# A nanobody against a Nocardia phosphopantetheine-binding protein

The target was a phosphopantetheine-binding protein from Nocardia, possibly a single domain of it. The site lay along its last helix and extended to the C-terminal tail and the start of the first helix. All structures and binding effects here were computed, and however believable, they remain predictions.

Target sequence: MTSSIEEQIGRIIAGLAPKADISIEPNSRLVEDLGFNSLILLELAIALEAEFSLPDLDPSAAAQIVTVADVIELTVGRLPAAESEPV

Starting nanobody: QVQLVESGGGLVQAGGSLRLACIASGRTDSLRVTAWFRQAPGKEREFVAAITLKFGNTYYGESVKGRFTISRDNAKNTVYLQMNRLKPEDTAVYFCAARSRVSRGRRRPELYDFWGQGTQVTVSS

Predicted structure:
């Protein structure tokens, strides 16, 4: 897999979003812009944990997630340093 | 639309400490990452440290890990670099840089949108 982690996260979000014709950008809001509900947010968390082998997510950080960029920042910050800094 | 101003540079003896500040002004609400780079005379610009602004993830260059600490105060739109156990090799102009994207490449200066003018740090032996 040569895709960036940001591209992989974007594809996971796009695959879960109810509105297929909406552009997904870093500042897109999961609920208000992409139509996520609480079930889809849980499915997103499960998909990210499975894809990136993430440890349990801190609930206080999860509560702060609003946008695609927030998901990227939180996910990238939980990766081992070698995986978070490809060159 | 974003201006970055560094402060806290100066002359210090080897083994000493300095704290740099990077103060952001303008349309700062979209900023996601702030980093410090440094450049010594005749050398290429070197990554020092970065912090993500919402969740506070930190990253350090190998030459400064364990000696430098990056932190943020979002209420003041300020990012700090605490530099301890300074060595003459740390002598450089230190630049603050910021970007709105969280993507990887935090060590790559070409991916930063906004830059300060730099502050001189000189460590004497």
């Amino acid at each position: 897999m040569t895709s960036s982690i940001e591209e992989q996260i974007g594809r996971i979000i796009a695959g879960l979003a109810p509105k297929a014709d909406i552009s997904i950008e870093p500042n897109s809001r999961l609920v208000e812009d992409l139509g996520f509900n609480s079930l889809i947010l849980l499915e997103l968390a499960i998909a990210l944990e499975a894809e990136f082998s993430l440890p349990d997510l801190d609930p206080s950080a999860a509560a702060q997630i609003v946008t695609v960029a927030d998901v990227i920042e939180l996910t990238v910050g939980r990766l081992p340093a070698a995986e978070s800094e490809p060159v | 639309q974003v201006q970055l101003v560094e402060s806290g540079g100066g002359l210090v003896q080897a083994g000493g400490s300095l704290r740099l500040a990077c103060i952001a002004s303008g349309r700062t609400d979209s900023l996601r990452v702030t980093a410090w780079f440094r450049q010594a005379p005749g050398k290429e610009r070197e990554f020092v440290a970065a912090i993500t602004l919402k969740f506070g993830n930190t990253y350090y260059g190998e030459s400064v890990k364990g000696r430098f600490t990056i932190s943020r105060d979002n209420a003041k739109n300020t990012v700090y670099l605490q530099m301890n156990r300074l060595k003459p090799e740390d002598t450089a102009v230190y630049f603050c840089a910021a970007r709105s994207r969280v993507s990887r490449g935090r060590r790559r200066p070409e991916l930063y949108d906004f830059w300060g003018q730099g502050t001189q740090v000189t460590v004497s032996s």

Numbering runs sequentially along each chain, without an antibody scheme. Of the nanobody's binding loops, CDR1 and CDR2 met the helix around target Asp70 and Glu73, while CDR3 reached toward target Glu6 and the tail. Each mutant carried two swaps in the nanobody and was compared with the incumbent, the best design so far.

## The CDR2 and CDR3 contacts

The first mutant changed phenylalanine 55 to tryptophan and arginine 104 to lysine, and predicted affinity decreased. Phe55 of CDR2 had rested against target Ala61, Gln64, Asp70, Glu73 and Leu74, and Arg104 of CDR3 against target Ile5 and Pro86. The mutant could not be placed reliably, so its contacts were unknown. Tryptophan may have been too bulky.

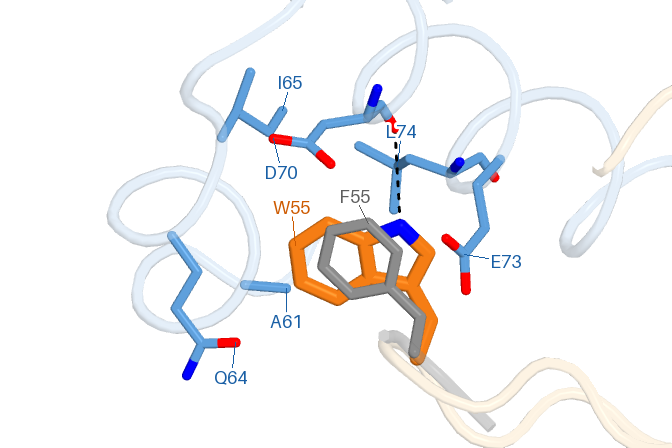
Phenylalanine 55 to tryptophan near target Ala61, Asp70 and Leu74, with the old side chain gray, the new one orange and target residues blue. Dashes in these pictures mark polar contacts in a single prediction; the text follows the consensus of the predictions, so the two can differ.

With glycine 56 to serine and valine 102 to threonine, the nanobody was predicted to bind more weakly. Gly56 had only grazed target Glu73, whereas Val102 had leaned on target Ile72 and Glu73. No dependable model emerged, but threonine's hydroxyl may have suited that greasy contact poorly.

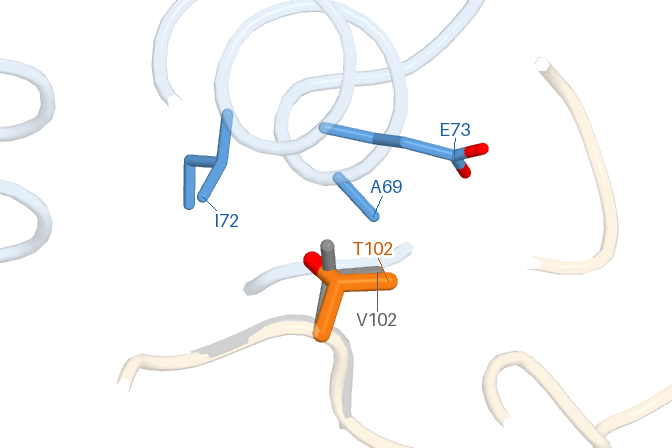
Valine 102 to threonine, overlaid on the earlier pose, beside target Ile72 and Glu73.

Leucine 53 to proline and arginine 106 to histidine left predicted affinity about unchanged, and the incumbent stayed. Position 53 still brushed target Glu73, while His106 lost arginine's hydrogen bond to the target Ser84 backbone. The nanobody's Arg32 also exchanged its salt bridges with target Asp70 and Glu73 for a hydrogen bond to target Asn27, at no evident net cost.

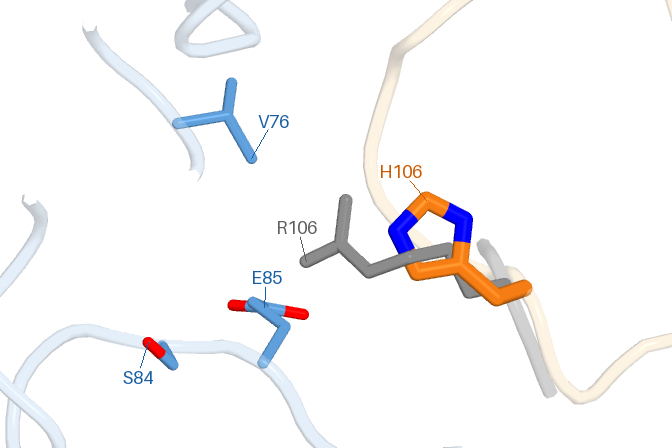
Arginine 106 to histidine near target Ser84 and Glu85.

Predicted affinity fell after lysine 54 to asparagine and arginine 104 to serine. Lys54 had formed a salt bridge with target Asp70 and a hydrogen bond to the target Gln64 backbone. The mutant's position was uncertain, but both swaps removed long, positive side chains facing an acidic target.

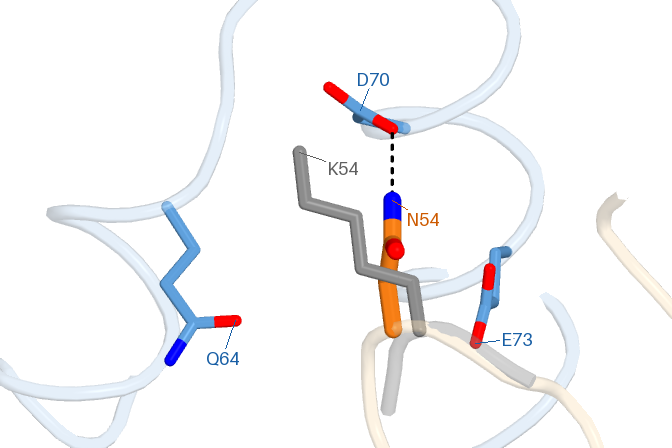
Lysine 54 to asparagine beside target Gln64, Asp70 and Glu73.

A mutant combining phenylalanine 55 to valine with arginine 107 to alanine scored below the incumbent and found no convincing placement. Arg107 had scarcely reached target Glu85, making the loss of the broad ring at 55 the likelier, though unproven, cause.

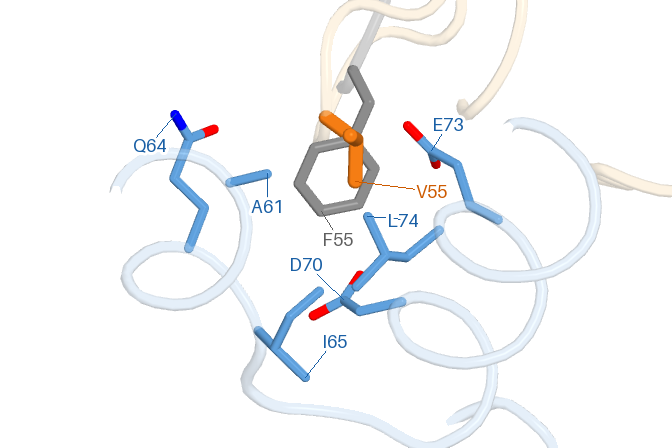
Phenylalanine 55 to valine among target Ala61, Ile65 and Leu74.

## The helix face around target Glu73

Threonine 52 to asparagine with valine 102 to proline lowered predicted affinity. Both original residues had touched target Glu73, Thr52 through a hydrogen bond. The binding mode was unresolved; asparagine might have misplaced that bond, or proline distorted CDR3.

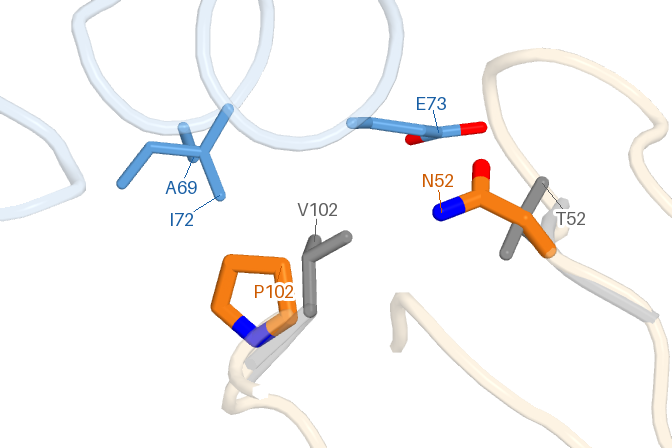
Threonine 52 to asparagine and valine 102 to proline, overlaid on the earlier pose, near target Ile72 and Glu73.

Weaker binding was predicted for arginine 32 to tryptophan plus glycine 105 to histidine. Arg32 of CDR1 had paired with target Asp70 and Glu73, which neutral tryptophan cannot do, while Gly105 had skimmed target Glu85. Without a trustworthy structure, added bulk at either position was also a possible cause.

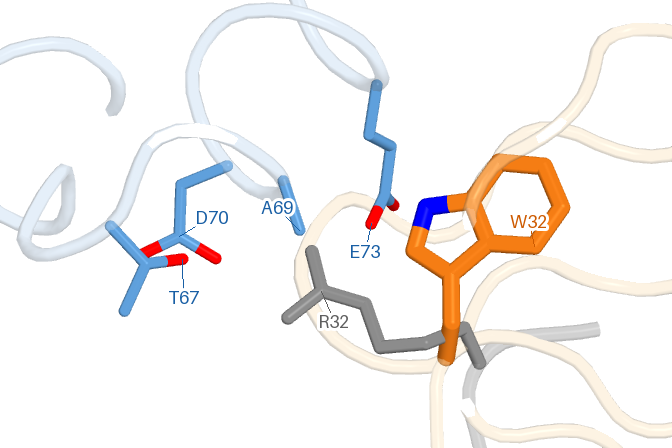
Arginine 32 to tryptophan beside target Ala69, Asp70 and Glu73.

Changing leucine 53 to asparagine and phenylalanine 55 to glutamine decreased predicted affinity and left the placement unclear. Leu53 had been peripheral, whereas a polar amide at 55 was probably a poor match for target Ala61 and Leu74.

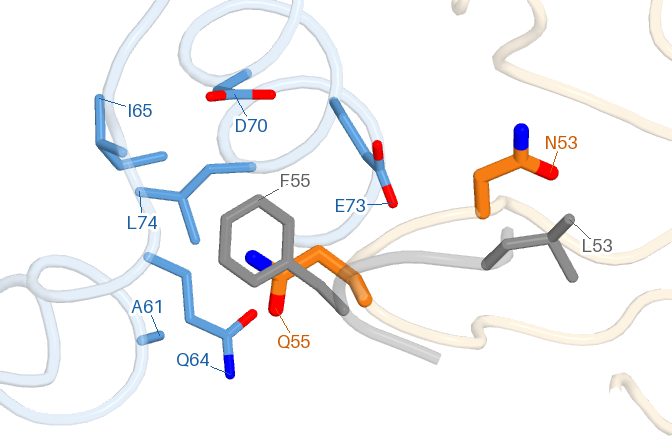
Leucine 53 to asparagine and phenylalanine 55 to glutamine near target Ala61, Glu73 and Leu74.

Arginine 32 to lysine together with arginine 104 to asparagine scored below the incumbent, with no settled binding mode. Lysine kept the charge but lacked arginine's forked tip. Asparagine could not offer backbone-length reach toward the tail as arginine had, although the hydrogen bond from position 104 to target Glu6 had needed only the main chain.

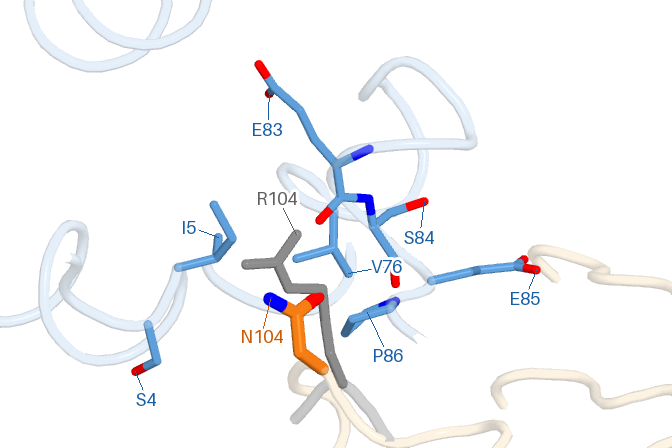
Arginine 104 to asparagine near target Ile5, Glu85 and Pro86.

The mutant with threonine 52 to glycine and phenylalanine 55 to leucine was predicted to bind more weakly. It gave no reliable complex. Glycine removed the hydroxyl that had bonded to target Glu73, and leucine, though hydrophobic, lacked a flat ring.

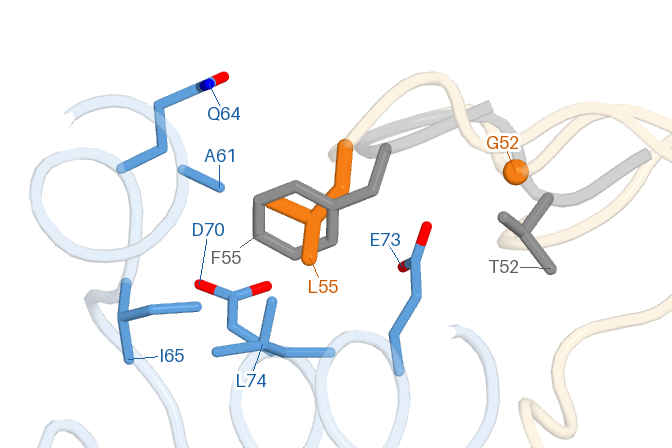
Threonine 52 to glycine and phenylalanine 55 to leucine near target Ala61, Glu73 and Leu74.

## The edges of the helix site

For glycine 56 to alanine and asparagine 57 to aspartate, predicted affinity increased greatly, and this mutant became the incumbent. Ala56 remained marginal. Asn57 had hydrogen-bonded to the target Glu73 backbone; Asp57 stayed against target Gly77 and instead formed a salt bridge with target Arg78, plausibly rewarding a negative charge at this edge. In CDR3, Arg101 and Arg104 gained salt bridges with target Glu6 and Glu83, respectively.

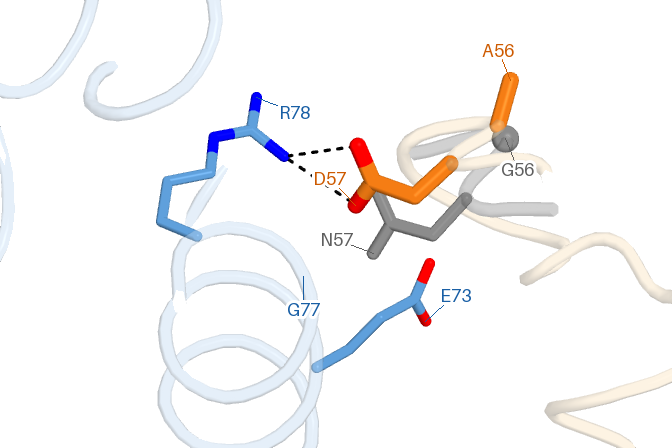
Glycine 56 to alanine and asparagine 57 to aspartate beside target Glu73, Gly77 and Arg78.

Arginine 32 to isoleucine and arginine 101 to lysine decreased predicted affinity. Ile32 touched target Glu73 but lost the salt bridges, and Lys101 no longer held target Glu6. The nanobody's Thr52 and Lys54 also lost hydrogen bonds to target Glu73, suggesting a wider loosening.

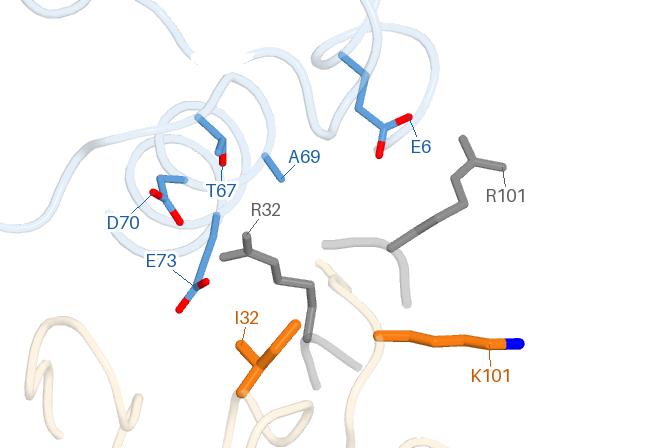
Arginine 32 to isoleucine and arginine 101 to lysine near target Glu6, Asp70 and Glu73.

Serine 30 to aspartate with glycine 105 to aspartate was predicted to bind more tightly, and both swaps were kept. Neither position held the target before or after, so direct contacts did not explain the gain. Elsewhere, the nanobody's Tyr59 gained a hydrogen bond to the target Gly77 backbone, while its Arg104 let go of target Glu83.

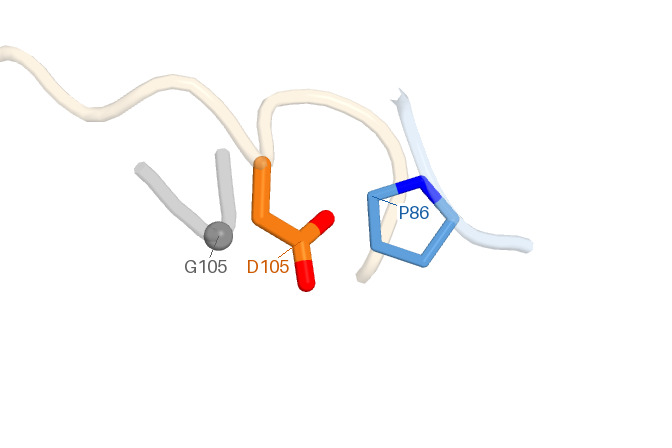
Glycine 105 to aspartate near target Pro86.

## CDR3 and the target's tail

After arginine 104 to tyrosine and arginine 107 to asparagine, the mutant scored below the incumbent. Arg104 had lain against target Leu79 and Ala81. Tyr104 touched target Leu79, Ser84 and Glu85 and hydrogen-bonded to the target Pro80 backbone, while position 107 stayed marginal. These contacts offered no clear reason for the decline.

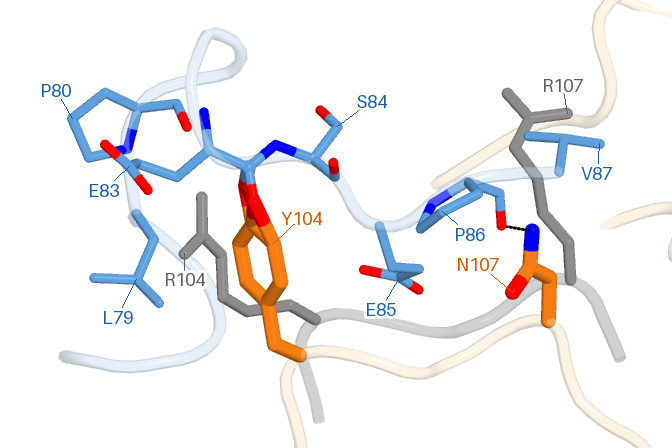
Arginine 104 to tyrosine and arginine 107 to asparagine beside target Leu79, Pro80 and Pro86.

Predicted affinity rose with aspartate 105 to serine and arginine 107 to glutamate, giving a new incumbent. Unlike aspartate, Ser105 hydrogen-bonded to the target Ala82 backbone, and a small neutral donor may have suited the acidic tail. Glu107 lost arginine's faint touch on target Val87. Neither swap could be credited alone.

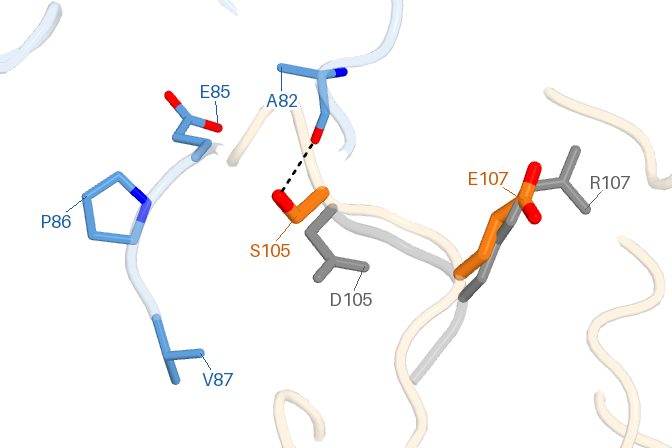
Aspartate 105 to serine and arginine 107 to glutamate near target Ala82, Glu85 and Val87.

## Positions around the rim

Threonine 34 to methionine and alanine 56 to glycine scored level with the incumbent and were not kept. Position 34 never held the target, and position 56 still only skirted target Glu73. This reversal suggested that Asp57 had supplied most of the earlier large gain.

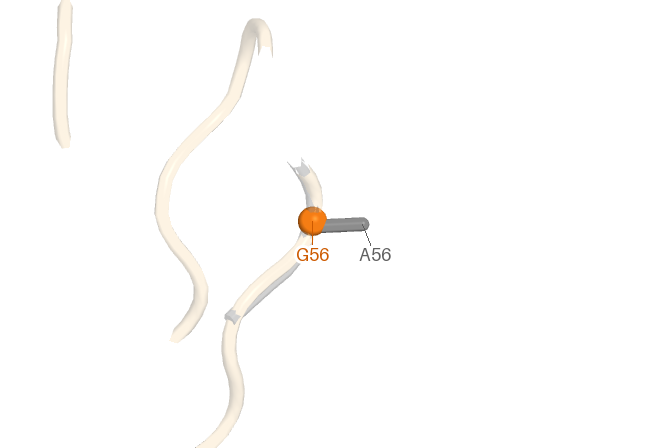
Alanine 56 to glycine, with no target residue close enough to draw.

With aspartate 57 to glutamate and serine 103 to valine, predicted affinity decreased sharply. Glu57 kept the salt bridge with target Arg78 but leaned on target Gly77, and the nanobody's Phe55 lost touch with target Ile65. Position 103 stayed at the fringe of target Val76. The longer acid may have displaced CDR2, though valine could also have contributed.

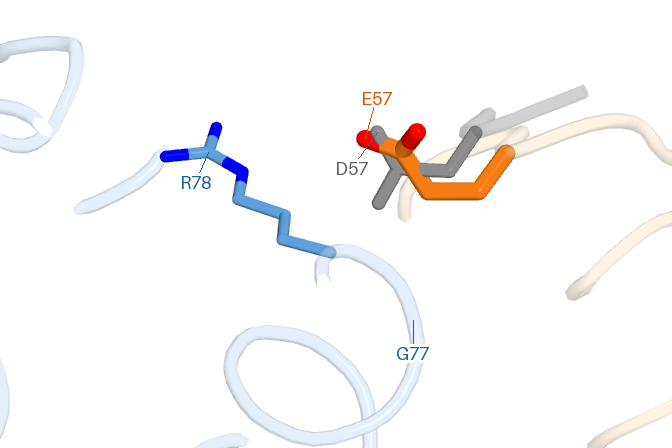
Aspartate 57 to glutamate beside target Gly77 and Arg78.

## What the target wants

The best design carried Asp30, Ala56, Asp57, Ser105 and Glu107. It was predicted to bind far more tightly than the start, with moderate confidence in its modelled interface.

Final nanobody: QVQLVESGGGLVQAGGSLRLACIASGRTDDLRVTAWFRQAPGKEREFVAAITLKFADTYYGESVKGRFTISRDNAKNTVYLQMNRLKPEDTAVYFCAARSRVSRSRERPELYDFWGQGTQVTVSS

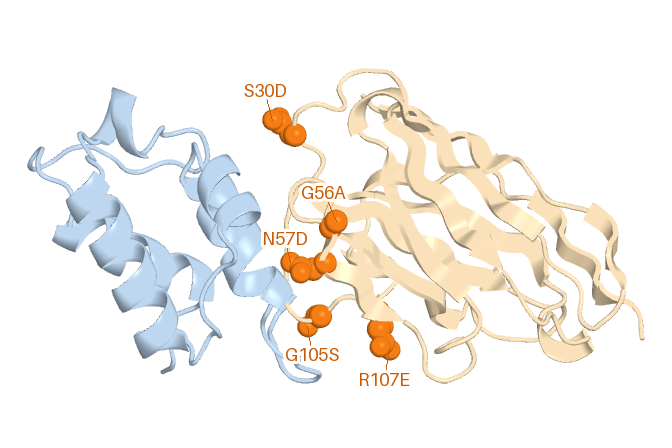
The final complex, with the target pale blue, the nanobody pale orange and side chains differing from the start as orange spheres.

Although paired swaps limited certainty, the predictions favored phenylalanine at nanobody position 55, against target Ala61, Ile65 and Leu74. Around it they favored Arg32 and Lys54 facing target Asp70 and Glu73, Thr52's hydroxyl on target Glu73, and a short acid, Asp57, opposite target Arg78.

In CDR3 they favored Arg101 near target Glu6, hydrophobic Val102 against target Val76, and long Arg104 and small, polar Ser105 along the tail. Nanobody positions 34, 53 and 56 appeared to tolerate some change. The swaps to avoid, by these predictions, were replacing the ring at 55, removing the positive charges at 32, 54 or 104, and lengthening the acid at 57.